# Side-chain swaps in a minibinder against a Spirosoma response regulator

The binder covers a patch of a Spirosoma response regulator where acidic side chains lie beside a cluster of aromatic rings and a methionine. Along one edge runs a loop whose backbone is open to hydrogen bonding.

Target sequence: MIDTPTPWIALLDDDEDDFMFWQYGFDNWAKTISLKWFVSAESFLGEAAKAANRPTAIVLDGVVPTDDQEAWLTTFLGHVCCQNIPVFMLSGQFNQEQQQRFLALGASGYLVKPTSFQELQDIILKVVDKQGPPVASL

Starting binder, a helical design of 68 residues: SRMEEIGDRAWALSYRSPTARRLLRESVLTVQAVEADPSLTPEQRRRRFDEFAEAAEPIVEEIERALQ

The predicted pose of the binder on its target:
Amino acid sequence: MIDTPTPWIALLDDDEDDFMFWQYGFDNWAKTISLKWFVSAESFLGEAAKAANRPTAIVLDGVVPTDDQEAWLTTFLGHVCCQNIPVFMLSGQFNQEQQQRFLALGASGYLVKPTSFQELQDIILKVVDKQGPPVASL
Amino acid sequence: SRMEEIGDRAWALSYRSPTARRLLRESVLTVQAVEADPSLTPEQRRRRFDEFAEAAEPIVEEIERALQ
Repeated sequence: MIDTPTPWIALLDDDEDDFMFWQYGFDNWAKTISLKWFVSAESFLGEAAKAANRPTAIVLDGVVPTDDQEAWLTTFLGHVCCQNIPVFMLSGQFNQEQQQRFLALGASGYLVKPTSFQELQDIILKVVDKQGPPVASL
Repeated sequence: SRMEEIGDRAWALSYRSPTARRLLRESVLTVQAVEADPSLTPEQRRRRFDEFAEAAEPIVEEIERALQ
């Protein structure tokens, strides 16, 4: 019955407070999905290579040692661990040129860091409500 | 609720004020501590939230004034 490993979403963000707020949000609004936090893209790729299942989505903000979001986005979209997995870019401020660039490179979404609990809920639900066949065979 | 309002006000300031960021963190921790304690009555839960909001309000107001 239950051979499927727990679905998980990767948060690539070097800010521990962001992880704390996202974990709070998952605990309240996405309880069946595990959130895994990574401060480096290399640690994420290492975990993805050995995990029992692929992440269901990647949220990419700043990571060490380099925060070149476009380079990492392109890397993940082409990587065997992460092909066809939606990547959401997270930004501190809305920037239309940045949004257009990320979407043109293949990002599945462009998120702005929340300034309220409602906004946090909104972005978490966007990320967990990705395109894909639901398991809701009733 | 007053707790939710204080948290949102602190969040709006959190990228400009380390004190507001600490208050936001504390509001989340307070909710989590109250939710994790099954022995609290609804009145005790409201009191815990009210106590936090009363302590935080003047701090948030000072930050709002300083940044306007």

None of these binders has been made or assayed, so all structures and binding outcomes are predictions.

At the start, the binder's Asp8 and Trp11, in helix 1, and Tyr15, in the following loop, lie along the target's stretch from Lys113 to Phe117. Binder helix 2 offers Arg21 and Arg25 to the target's Asp17, and sets Leu24, Val28, Leu29 and Val31 against the patch formed by the target's Met20, Phe21, Tyr24 and Phe117. Each variant is built on the current lead, the best design so far, and compared with it.

## 1. W11L and V31T

Summed up briefly, the prediction for W11L with V31T is far better binding. In helix 1, Leu11 keeps the tryptophan's contacts with the target's Pro114 through Phe117, but gives up target Phe21 and Leu120 and a hydrogen bond to the Pro114 backbone. Binder Ala12 now meets target Thr115, and binder Arg21 rests against target Asp17. In helix 2, Thr31 touches target Tyr24 as the valine does.

The smaller leucine may let the helix settle closer, though neither swap is tested alone. Both go into the current lead.

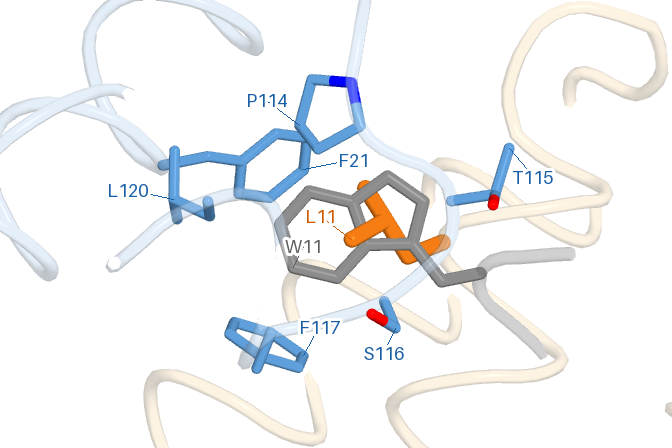
W11L beside target Phe21, Pro114 through Phe117 and Leu120, with the old side chain gray, the new one orange and target residues blue. Dashes in these pictures mark polar contacts in a single prediction; a bond that most other predictions lack is treated as absent in the text.

## 2. Y15K and L24M

Basically, Y15K with L24M pushes predicted binding sharply downward. In the current lead, the loop's Tyr15 lies against target Lys113 and hydrogen-bonds to the backbone of target Pro114, while Leu24 in helix 2 touches target Phe21 and Phe117. The variant cannot be placed reliably, so its contacts are unknown. Repulsion between the new lysine and target Lys113 is one possible cause. Neither swap is kept.

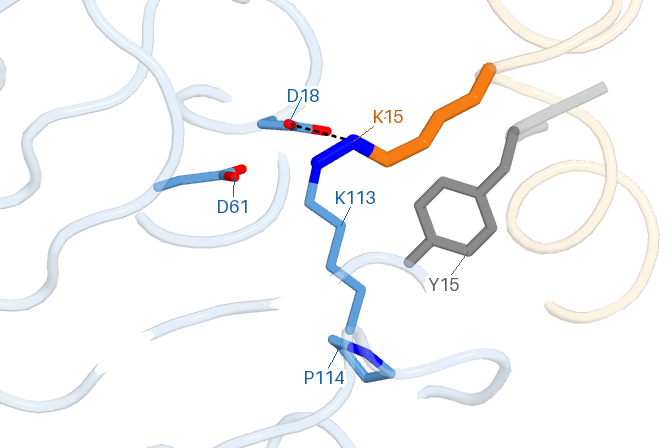
Y15K with target Asp18, Asp61, Lys113 and Pro114.

## 3. Y15H and E35D

Once Y15H and E35D are in place, the binder is expected to hold the target far more loosely. His15 still touches target Lys113 but lacks the tyrosine's hydrogen bond to target Pro114, perhaps because histidine has less reach. In helix 2, Glu35 only grazes target Asn28, and Asp35 makes no lasting contact. The missing hydrogen bond seems the likelier cause, although the effects are not separated. The current lead stands.

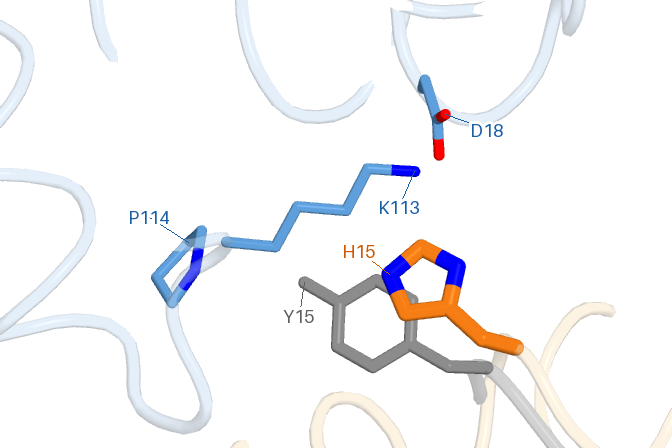
Y15H with target Asp18, Lys113 and Pro114.

## 4. D8W and L24Y

Regarding D8W and L24Y, the modelled binding is much weaker. The current lead's Asp8 sits against target Ser116 and hydrogen-bonds to the backbone of target Phe117, whose side chain is part of the aromatic patch under binder Leu24. No trustworthy complex emerges for the variant. Tryptophan cannot accept a hydrogen bond as aspartate does, and either new ring could crowd the interface. Both swaps are dropped.

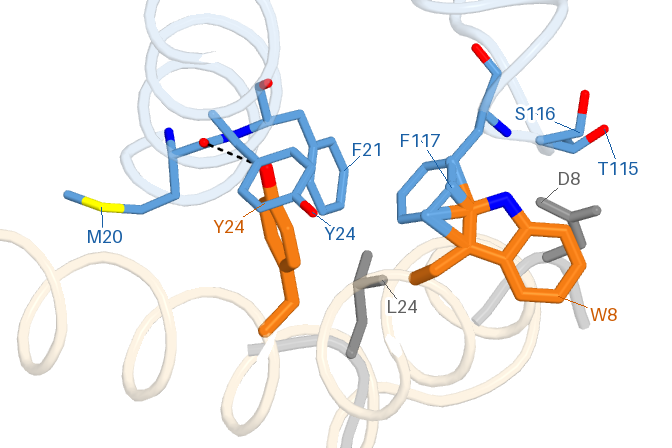
D8W and L24Y with target Met20, Phe21, Tyr24 and Thr115 through Phe117.

## 5. G7F and R21N

For G7F with R21N, predicted binding is far lower. Gly7 in helix 1 just brushes target Phe117, while Arg21 in helix 2 forms salt bridges with target Asp15, Asp17 and Asp18. The variant's position on the target is uncertain. A neutral asparagine cannot replace those charge pairs, and the phenylalanine may lack room. The current lead is unchanged.

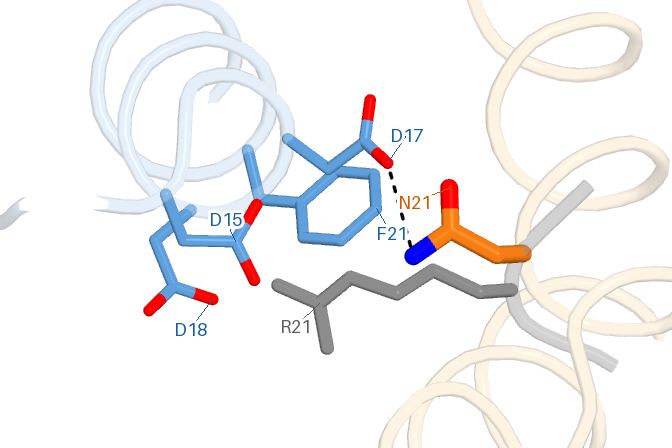
R21N with target Asp15, Asp17, Asp18 and Phe21.

## 6. L11I and R21E

In short, L11I with R21E is predicted to bind far worse. No dependable binding geometry is found to compare with the current lead. Glu21 would put a negative charge where arginine pairs with the target's aspartates, which suggests repulsion. Isoleucine, branched near the backbone, might also fit target Pro114 through Phe117 less well than Leu11. Neither swap goes forward.

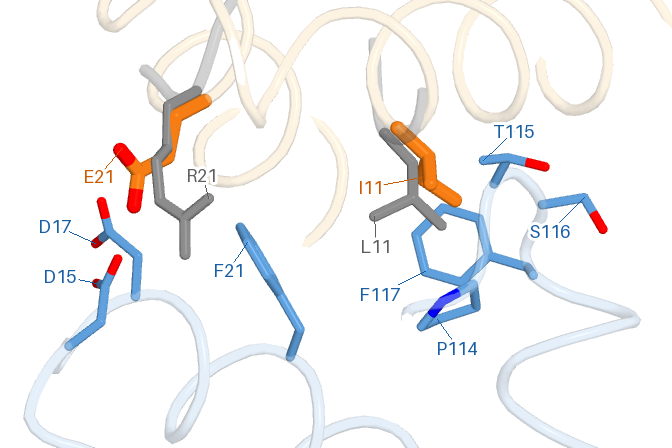
L11I and R21E laid onto the earlier design's pose, with target Asp15, Asp17, Phe21 and Pro114 through Phe117.

## 7. S27F and V28I

Essentially, S27F with V28I moves computed binding upward. Both positions are in helix 2. Ser27 has no consistent partner, whereas Phe27 reaches target Phe117. Ile28 keeps the valine's contacts with target Phe21 and Tyr24, though here it lacks those with Met20 and Phe117.

The new ring plausibly buries more of the target's nonpolar surface, but the gain belongs to the pair. This variant becomes the current lead.

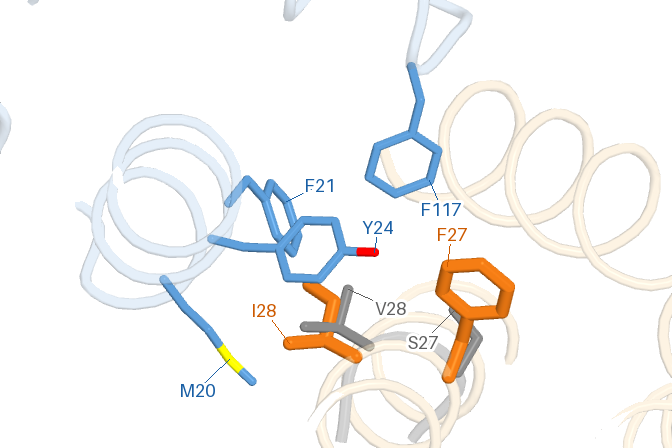
S27F and V28I with target Met20, Phe21, Tyr24 and Phe117.

## 8. D8N and Y15E

With D8N and Y15E installed, the binder is predicted to grip far more loosely. Asn8 retains the aspartate's contact with target Ser116 and its hydrogen bond to target Phe117. Glu15 forms a salt bridge with target Lys113, but loses the tyrosine's bond to target Pro114 and comes close to the like charge of target Asp18. The new salt bridge apparently cannot offset the other changes, and the variant is set aside.

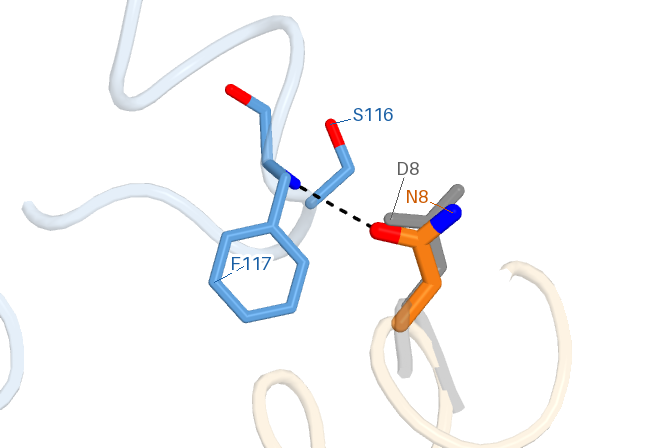
D8N with target Ser116 and Phe117.

## 9. D8N and R21N

As for D8N with R21N, predicted binding is far weaker than the current lead's. Asn8 again preserves the local contacts. Asn21 still touches target Asp17, but without the arginine's salt bridge. That points toward the lost positive charge, although D8N is never tried alone and may carry its own cost. Neither swap is retained.

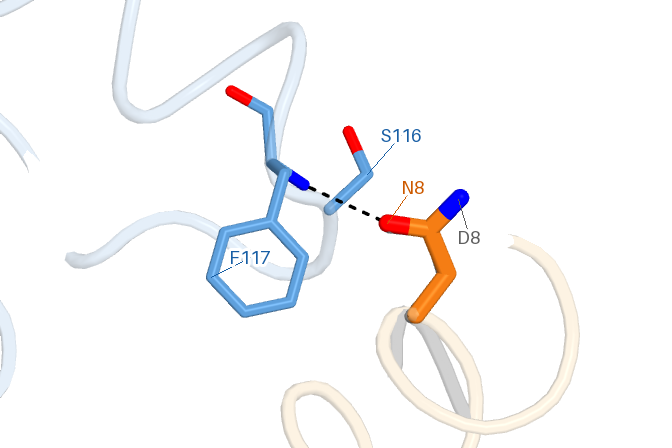
The D8N swap beside the target's Ser116 and Phe117.

## 10. L29G

For L29G, computed binding is about steady. This helix 2 leucine touches target Met20 in the starting design, but has no persistent contact in the current lead, and neither does glycine. The side chain seems to contribute little from the rim of the interface. The current lead keeps Leu29.

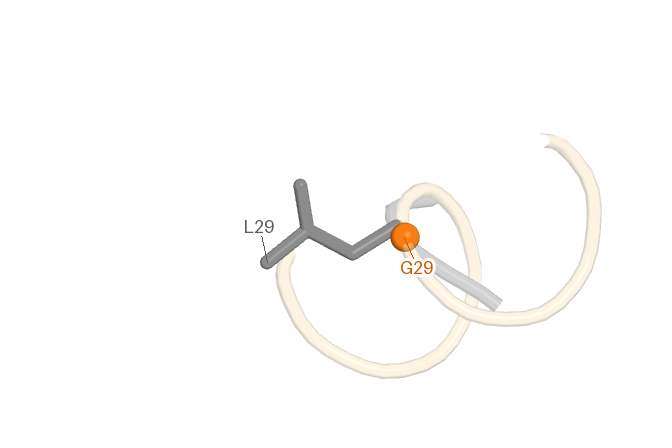
L29G, with no target residue near enough to draw.

## 11. E35R

In a word, E35R is predicted to be neutral. Glu35 in helix 2 skims target Asn28, and Arg35 makes a hydrogen bond to it. A bond at the edge of a site competes with water and ties down a flexible side chain, which may explain why it adds so little. Glu35 stays.

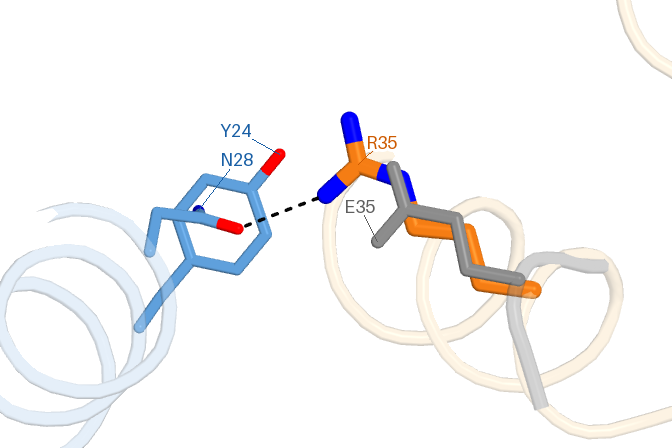
E35R with target Tyr24 and Asn28.

## 12. D8T and L24W

Basically, D8T with L24W drives expected binding steeply downward. The variant has no reliable placement, so the fate of the contacts is unclear. Threonine may miss the hydrogen bond from Asp8 to target Phe117, and tryptophan may be too large for the space Leu24 fills against target Phe21 and Phe117. As in variant 4, the two positions change together and cannot be judged separately. The current lead holds.

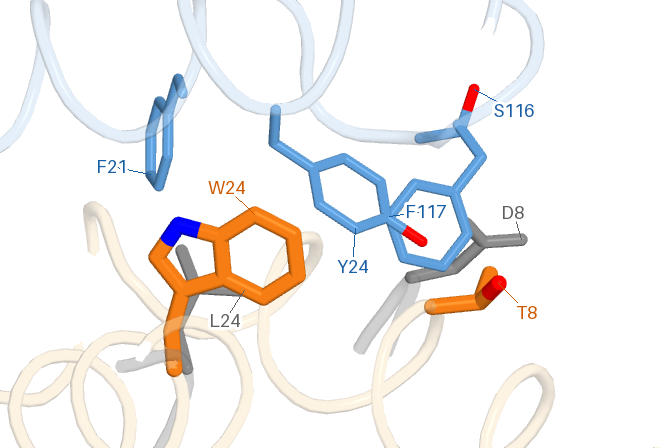
D8T and L24W with target Phe21, Tyr24, Ser116 and Phe117.

## 13. R25A and I28V

Once R25A and I28V are introduced, the modelled binder holds far less tightly. In helix 2, Arg25 forms a salt bridge with target Asp17 and lies against target Met20, while Ala25 manages only a glancing touch on Met20. Val28 keeps target Tyr24 but loses the isoleucine's contact with target Phe21. Lost charge pairing and thinner packing could both contribute. The swaps are discarded.

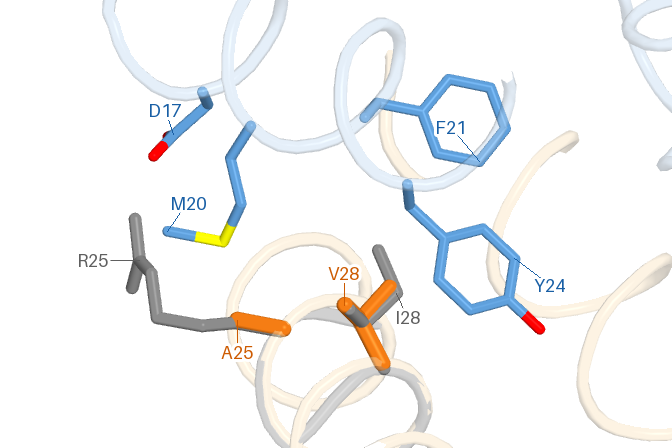
R25A and I28V with target Asp17, Met20, Phe21 and Tyr24.

## 14. E51V

Regarding E51V, the variant is predicted to bind much like the current lead. Position 51 is in helix 3, where neither glutamate nor valine makes a sustained target contact, the likely reason for the flat result. Binder Tyr15 picks up packing against target Pro114 without evident benefit. Glu51 remains.

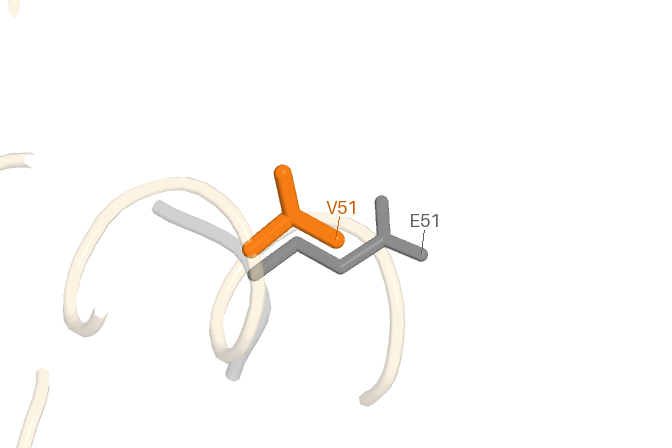
E51V, with no target residue within drawing range.

## 15. D8E and A12K

For D8E with A12K, both in helix 1, expected binding is far lower. Glu8 keeps the contact with target Ser116 and the hydrogen bond to target Phe117, and adds packing against the latter. Ala12 sits against target Thr115, which Lys12 hardly touches.

In helix 2, Leu24 loses target Phe21 and Phe117 and Gln32 loses target Tyr24, while Leu29 gains target Met20. The longer side chains may be tilting the binder off the aromatic patch. Neither swap is kept.

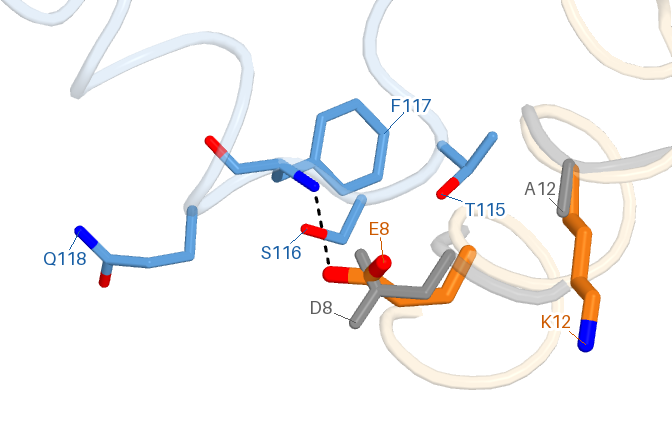
D8E and A12K with target Thr115, Ser116, Phe117 and Gln118.

## 16. S17N

Put in one word, the predicted effect of S17N is neutral. Neither serine nor asparagine at this binder loop position stays in contact with the target, so the exchange of small polar residues probably matters little. Binder Leu29 gains a contact with target Met20, with no clear effect. The current lead retains Ser17.

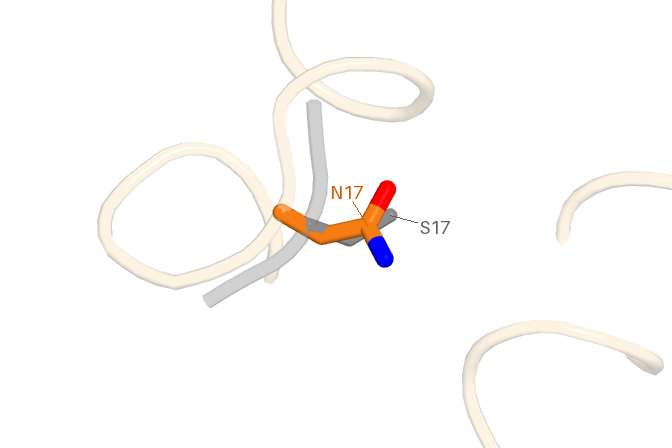
S17N, with no target residue close enough to show.

## 17. R25K

Essentially, R25K pushes predicted binding upward. Lys25 preserves the arginine's salt bridge to target Asp17 and its contact with target Met20, and now also lies against target Asp17 and Phe21. Binder Leu29 touches Met20 too, though that contact also appears in variants that do not improve.

Lysine's slimmer tip may fit better where the acidic and nonpolar surfaces meet. As the only swap, R25K earns the credit and enters the current lead.

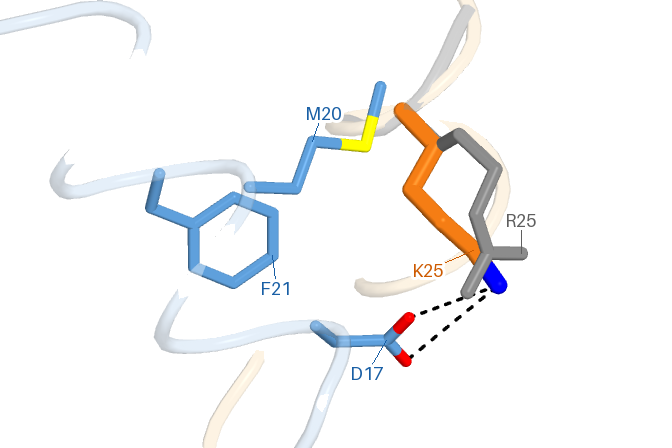
R25K with target Asp17, Met20 and Phe21.

## 18. L24M and F27L

Once L24M and F27L are made, the binder is computed to bind far more loosely. Met24 reaches target Phe21 and Phe117 as leucine does, but Leu27 only grazes Phe117, which Phe27 rests against. Binder Leu11 trades target Phe117 for Phe21, binder Ser14 also meets Phe21, and binder Arg21 loses its salt bridge to target Asp18.

Poorer coverage of target Phe117 is a plausible cause, but L24M, also present in variant 2, may share the blame. The current lead stays.

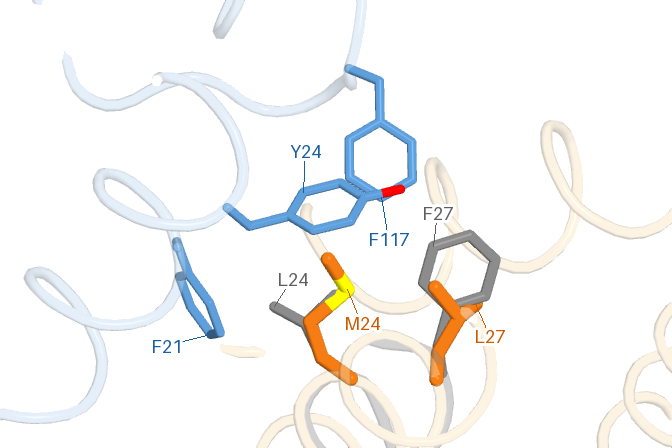
L24M and F27L with target Phe21, Tyr24 and Phe117.

## What this target wants from a binder

The best design is variant 17, which carries W11L, R25K, S27F, V28I and V31T. It is predicted to bind far better than the start, with a confidently modelled interface.

Final sequence: SRMEEIGDRALALSYRSPTARRLLKEFILTTQAVEADPSLTPEQRRRRFDEFAEAAEPIVEEIERALQ

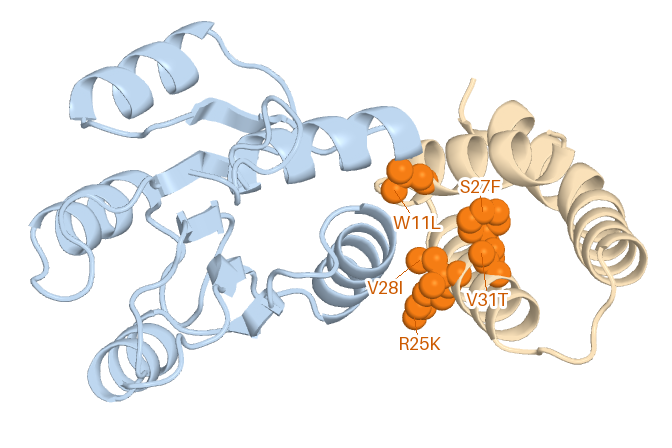
The whole final complex, with the target pale blue, the binder pale orange and side chains that differ from the start as orange spheres.

Opposite the target's Asp15, Asp17 and Asp18, the predictions favor long, positively charged side chains: arginine at binder position 21 and lysine at 25. Over the target's Met20, Phe21, Tyr24 and Phe117, they favor a fitted nonpolar face of binder Leu24, Phe27 and Ile28, with Thr31 and Gln32 at its edge. Along the target's Lys113 to Phe117, they favor binder Asp8 and Tyr15 for hydrogen bonds to the backbone, with a medium-sized Leu11 and a small Ala12 between them.

The predictions argue against removing positive charge at binder positions 21 or 25, replacing Tyr15, putting large rings at 8 or 24, lengthening 8 and 12, or trimming 27 and 28. These warnings all come from paired swaps, so each position's share is inferred. The swaps tried at 17, 29, 35 and 51 leave predicted binding about level. The gains come from adjusting side-chain size and shape on the contact face while keeping its salt bridges and the hydrogen bonds of Asp8 and Tyr15.